# Shaping a minibinder for an AAA+ ATPase domain

How can a small protein cover a surface where greasy side chains lie among polar groups and charges of both signs? Burying hydrocarbon is generally favorable, but a polar group stripped of water needs a new partner. That is the problem posed by this site on an AAA+ ATPase domain-containing protein from Gammaproteobacteria.

Target sequence, possibly one domain of the protein: MTKVIAISGASGAGKTSVVKALSGYFACPSLYFDDHVDSNTYPMNMKAWFEKGADVSEINTPTMAVSLRDLIAQQHSYIFVEEPFGRGRQSIASMITHVVLLDLPLELCLCRMIRRNIGRNSSDSLNSVQSYLTHYEEYLRDIYIETVNQVRSNSDLIVTDIQPALATADAIASWLKK

Starting minibinder, 63 residues: MTEESFNEKERKLVRLGNAALYNGDYDAFLKALSEGKYSDDFLEYLFKHMNMSPSDIKKFAAQ

Modelled complex:
């Protein structure tokens, strides 16, 4: 039976790097939430969505669900999925066998996100960082706290160590082999 | 300008902006913004929504 391993956590927690390392280690396929984000993924009004209870099933990545179904049909030993919300999204919850939360402190996640923005788009980096920091203070921090709490309550493994992605991937691989 | 007055293209761009805000990755949003053509009124709303510099409104108000 295929083990579908969701690597979950806030933006900046290292999900992408850990999924890549695990996929390479086991020679098994991977899927990435960020590759499936489009103009229909997030609600029009994120604050209203949060105030109504932050129901992550309202966050839509239908092409990821299709891709995951197709990969499961290929009968791999593992499929590694970057999925920020653990088993919270109804569209994929039944396909996920294990949830690993990367529970990096949010201030370190923020540092990583700022570095990523600075390195990626230098011509617009100042505007992007200023926009992100303003909204982070206003509401994004609270959203991350809530959505990470939702994942934490339903995780099979919680990684709290502050370490490079390869070390985290090694720990997860050892845990999966038990 | 209010969300009810947005056409489909404008609504899609606002949602893409929300994706950028949530995940901290603005590349797709900025690309879509630069490739489309939008009214000055919508761009003014959008830049307030995104908390981006008003001077950037002129950069994208090419019409």

All structures here are computer predictions, and all outcomes are calculated from their interfaces rather than measured. Each candidate is built from and compared with the parent, the best design so far.

## Y22L

Binder Y22, in helix 1, rests against target Y42, F85, I143 and Y144, and its backbone hydrogen-bonds to Y144. Leucine here is predicted to leave binding about the same.

L22 keeps that backbone bond, adds one to target S11, and touches target Y42, M46 and L140. Elsewhere, binder E3 and R15 gain hydrogen bonds while binder Y26 loses contacts, so gains and losses may cancel. The parent stays.

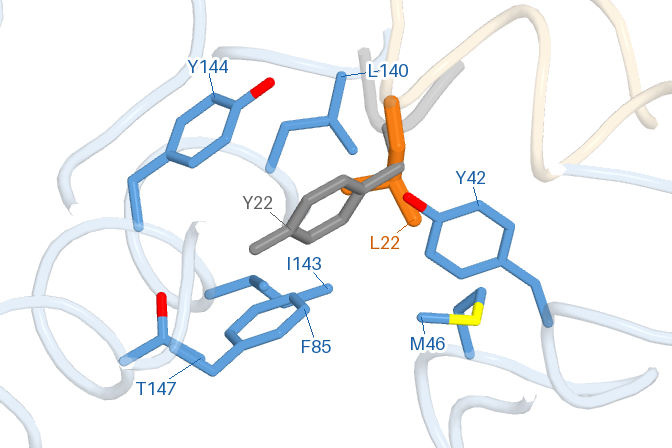
Y22L, with the old side chain in gray, the new one in orange, and target residues including Y42, M46, L140 and Y144 in blue. Here and below, any dashes link polar atoms that lie close in one sampled model; the text follows the consensus of the predictions, so the two can differ.

## Y22F and D56E

This candidate removes the hydroxyl from the same tyrosine and lengthens binder D56, which hydrogen-bonds to target N127 from helix 4. Predicted binding hardly moves.

F22 retains the tyrosine's packing partners, suggesting that the hydroxyl is dispensable. E56 loses the hydrogen bond and holds its negative charge near target D124. Their separate effects are unknown, and neither is kept.

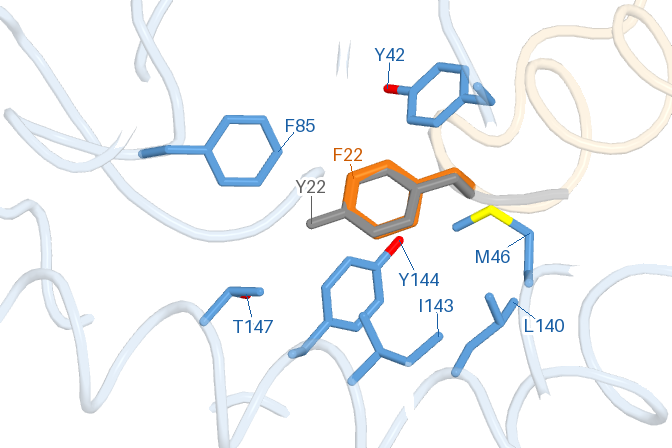
Y22F among target Y42, F85, I143 and Y144.

## E3Q and V14A

Binder E3, in the opening loop, and V14, in helix 1, both lean on target M44. Together, the substitutions make no appreciable difference to predicted binding.

Q3 still meets the methionine, A14 scarcely reaches it, and binder N51 loses its hydrogen bond to target T134. Other binder residues surround target M44, perhaps cushioning the smaller side chain. The parent is unchanged.

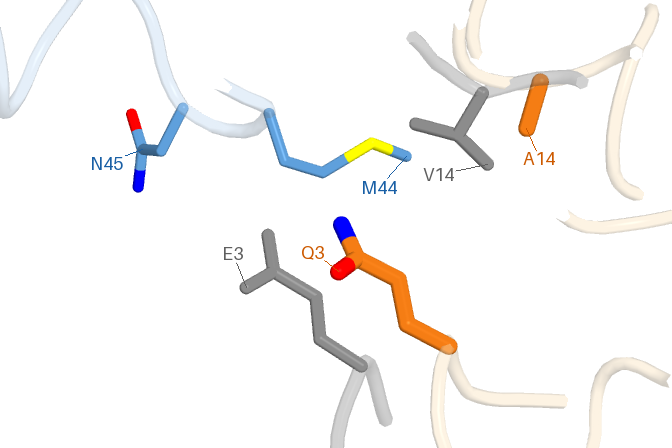
E3Q and V14A beside target M44 and N45.

## L21I

Binder L21, in helix 1, lies against target H135. Its isomer isoleucine is predicted to boost binding greatly.

I21 keeps that contact and also reaches target L140. Moving the branch closer to the backbone changes shape without adding bulk, which probably gives a closer hydrophobic fit. This candidate becomes the parent.

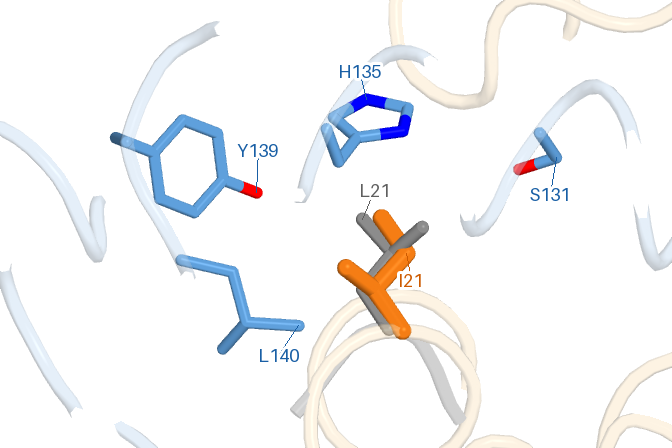
L21I with target S131, H135, Y139 and L140.

## N18M

From helix 1, binder N18 hydrogen-bonds to the backbone of target P43 and M44 and touches M46. With methionine, binding is expected to hold steady.

M18 gives up those bonds and lies along target M44, N45 and M46, while binder R15 gains contact with target Y42. The added packing may repay the lost polar interactions. The parent keeps N18.

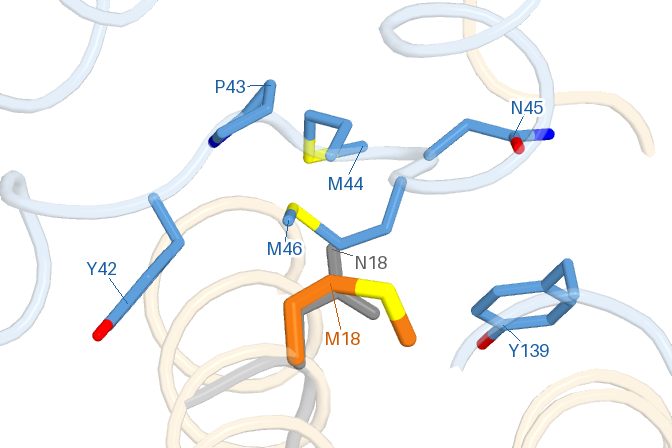
N18M alongside target P43, M44, N45 and M46.

## K12Y

Binder K12, also in helix 1, touches target S39. Exchanging its charged chain for tyrosine has little predicted effect on binding.

Y12 meets the same serine, and binder Y22 loses a backbone hydrogen bond to target S11. The ring apparently finds no extra surface to cover, and it is not carried forward.

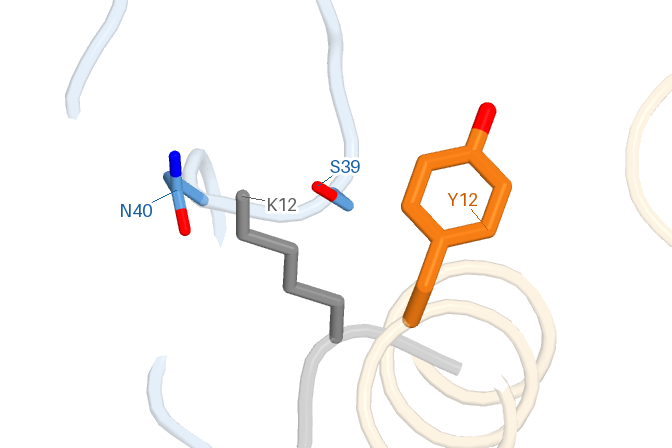
K12Y near target S39 and N40.

## K59R

In helix 4, binder K59 forms a salt bridge with target D124. The arginine candidate is predicted to bind about as well as the parent.

R59 makes the same bridge, so either positive group seems to serve. Lysine stays.

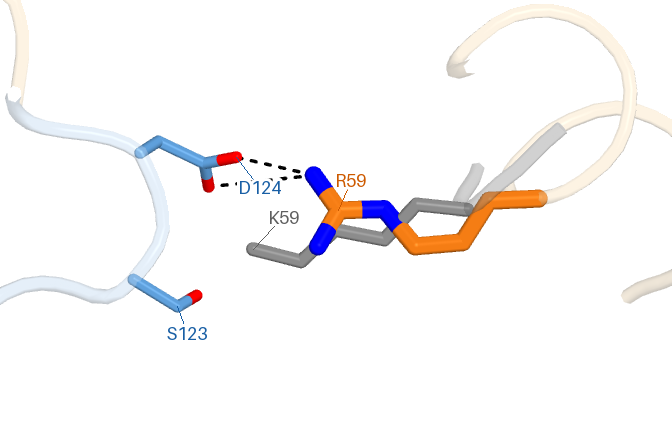
K59R with target S123 and D124.

## Y26Q

Binder Y26, in helix 2, covers target S128, S131 and Y132, hydrogen-bonding to S131 and the backbone of Y132. Glutamine leaves computed binding essentially unchanged.

Q26 only grazes the two serines. Binder Y22 also loses contacts, while binder E3 gains a hydrogen bond to target N45 and binder N51 meets target S131. The contacts do not readily explain why the losses cost so little. The parent retains Y26.

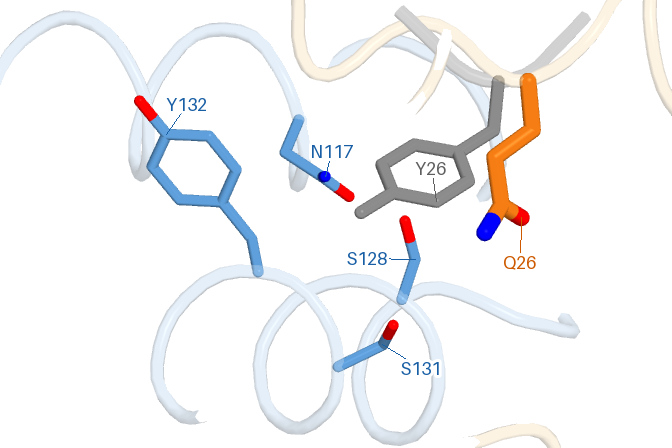
Y26Q facing target N117, S128, S131 and Y132.

## D56F

In the current parent, binder D56 hydrogen-bonds to target N127 and sits near the like charge of target D124. Phenylalanine is predicted to boost binding.

F56 rests against both residues. Farther away, binder R15 gains hydrogen bonds to target N40 and the S39 backbone, while binder Y22 loses touch with target I143. Replacing repulsion with packing is a plausible reason, consistent with the lack of gain in the earlier candidate carrying the still acidic E56. F56 joins I21 in the parent.

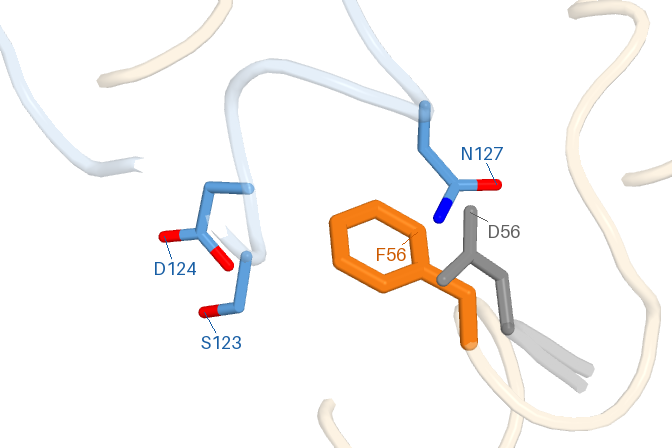
D56F beside target S123, D124 and N127.

## N23S

At the end of helix 1, binder N23 only brushes target S11, D34, M113, R116 and Y132. Shortening it to serine is predicted to neither boost nor diminish binding.

S23 remains at the fringe of target S11, M113 and Y132. One loosely engaged polar residue has probably just replaced another, and the parent stands.

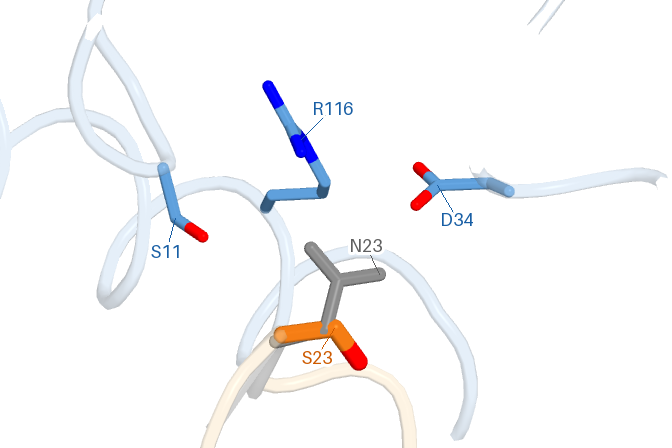
N23S near target S11, D34 and R116.

## D25A and H49M

Binder D25, in the loop after helix 1, forms a salt bridge with target R120. Binder H49, in helix 3, hydrogen-bonds through its backbone to target H135. The paired substitutions are predicted to diminish binding sharply.

A25 cannot make the bridge and hardly reaches the arginine, whereas M49 preserves the backbone bond. The lost charge pair is the most visible explanation, but neither substitution is tested alone. Both are dropped.

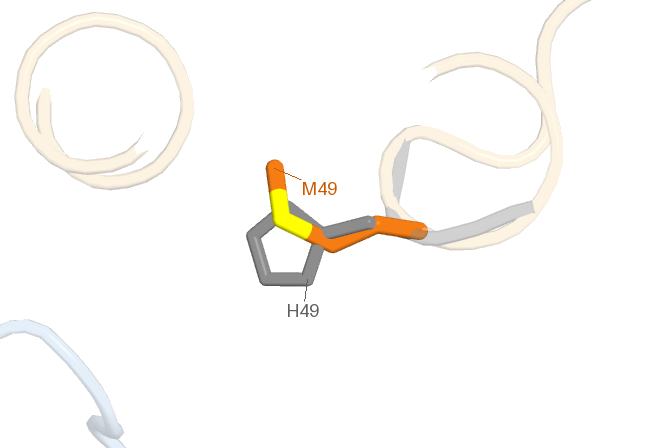
H49M, with no target residue close enough to be drawn.

## N51P

In the loop after helix 3, binder N51 touches and hydrogen-bonds to target T134. Proline here is predicted to diminish binding severely.

P51 instead contacts target S131 and Y132, with a backbone hydrogen bond to S128. Binder I21 loses target H135, and the backbone bond of binder G24 switches from target N117 to R120. Proline restricts the backbone and lacks an amide hydrogen, so it may reshape the loop and unsettle the wider fit. The parent keeps N51.

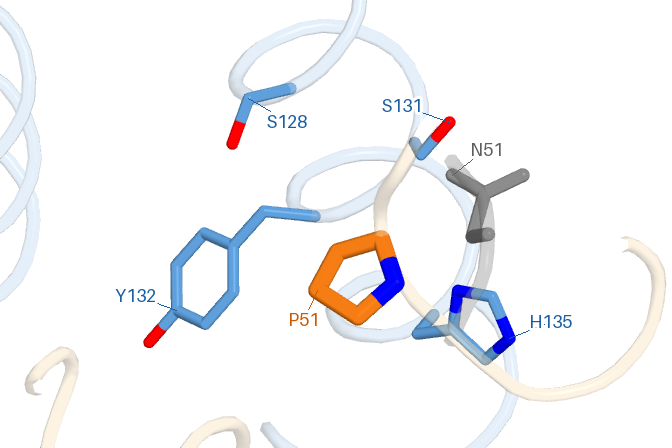
N51P, with the old binder overlaid on the new pose, near target S128, S131, Y132 and H135.

## F60K

Binder F60, in helix 4, sets its ring against target D124. A boost in binding is predicted when lysine takes its place.

K60 forms a salt bridge with that aspartate, which binder L30 now touches too. A positive amine likely suits the carboxylate better than a nonpolar ring does at this position. K60 is carried forward.

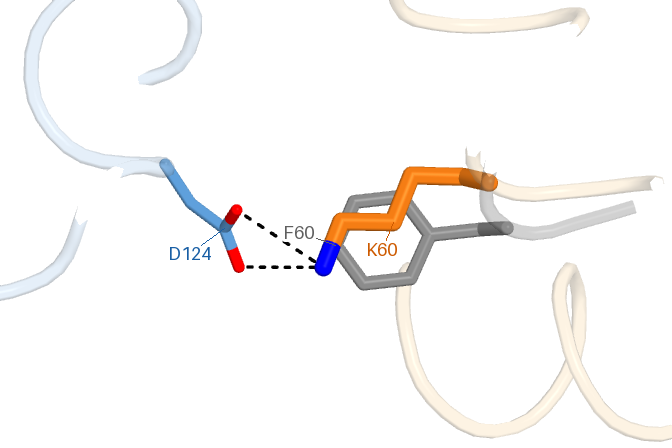
F60K opposite target D124.

## F6L and N23E

Binder F6, in the opening loop, leans on target M44, while binder N23 now skims target S11, D34, V37, Y42 and M113. This pair of substitutions is predicted to boost binding.

L6 largely withdraws from the methionine. E23 lies against target V37 and Y42 and hydrogen-bonds to Y42, and binder L16 gains contact with target D38. These additions may outweigh repulsion between E23 and nearby target D34, although the gain cannot be assigned to either substitution alone. Both enter the parent.

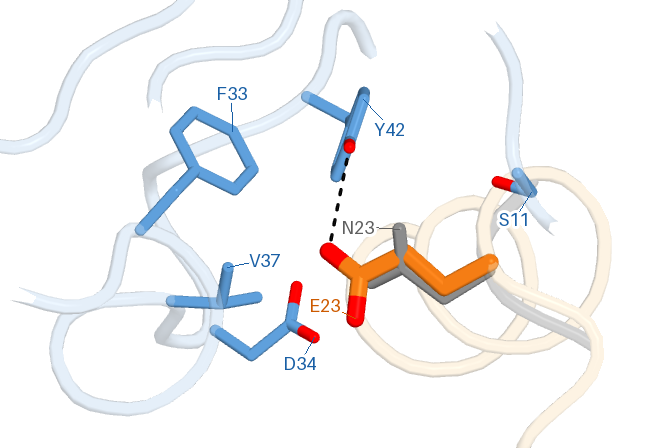
N23E among target S11, F33, D34, V37 and Y42.

## M50Y

Binder M50, in helix 3, makes a backbone hydrogen bond to target S131. Tyrosine is predicted to diminish binding by a wide margin.

Y50 keeps the bond, and binder I21 and Y22 even gain contacts with target Y139 and T147, respectively. The contacts therefore do not explain the loss, though a bulky ring might fit poorly where flexible methionine sits. The parent retains M50.

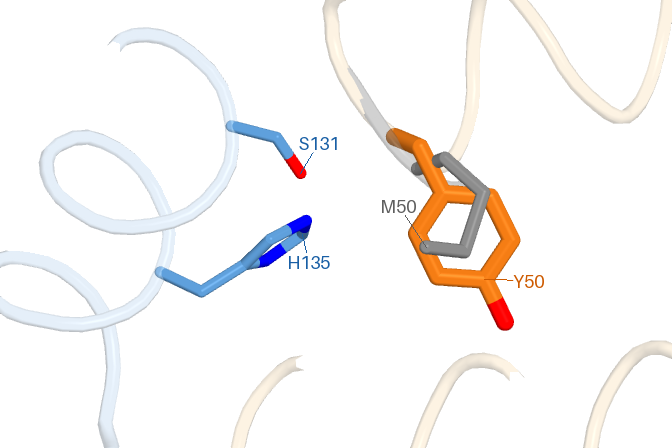
M50Y near target S131 and H135.

## The resulting design

The best design overall carries F6L, L21I, N23E, D56F and F60K. Together they are predicted to boost binding greatly over the start, and the interface is modelled with confidence.

Final sequence: MTEESLNEKERKLVRLGNAAIYEGDYDAFLKALSEGKYSDDFLEYLFKHMNMSPSFIKKKAAQ

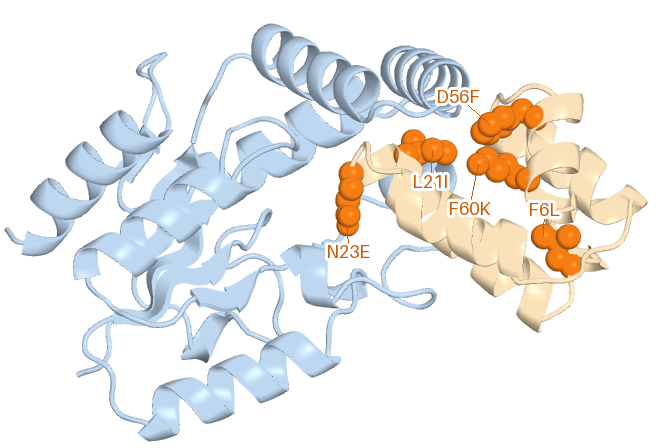
The whole final complex, with the target in pale blue, the binder in pale orange, and side chains that differ from the start as orange spheres.

## What this target wants from a binder

The predictions favor a helix 1 that combines close hydrophobic fit with hydrogen bonds. Isoleucine is preferred to leucine at binder position 21, against target H135 and L140. Position 22 occupies the patch around target Y42 and Y144, where tyrosine, leucine and probably phenylalanine serve similarly. Binder R15 and N18 bond to the target loop from S39 to M44, and E23, favored in combination with L6, reaches target Y42.

Around the target's charges, the models favor complementary partners: binder D25 and D27 at target R120, and binder K60 at target D124, with phenylalanine rather than an acid at position 56. Binder positions 3, 12, 14, 18, 26 and 59 tolerate the substitutions tried, without predicted gain.

The predictions argue against proline at binder position 51, tyrosine at 50, and D25A combined with H49M. They favor keeping the acidic loop residue and the binder's H49, M50 and N51 as they are.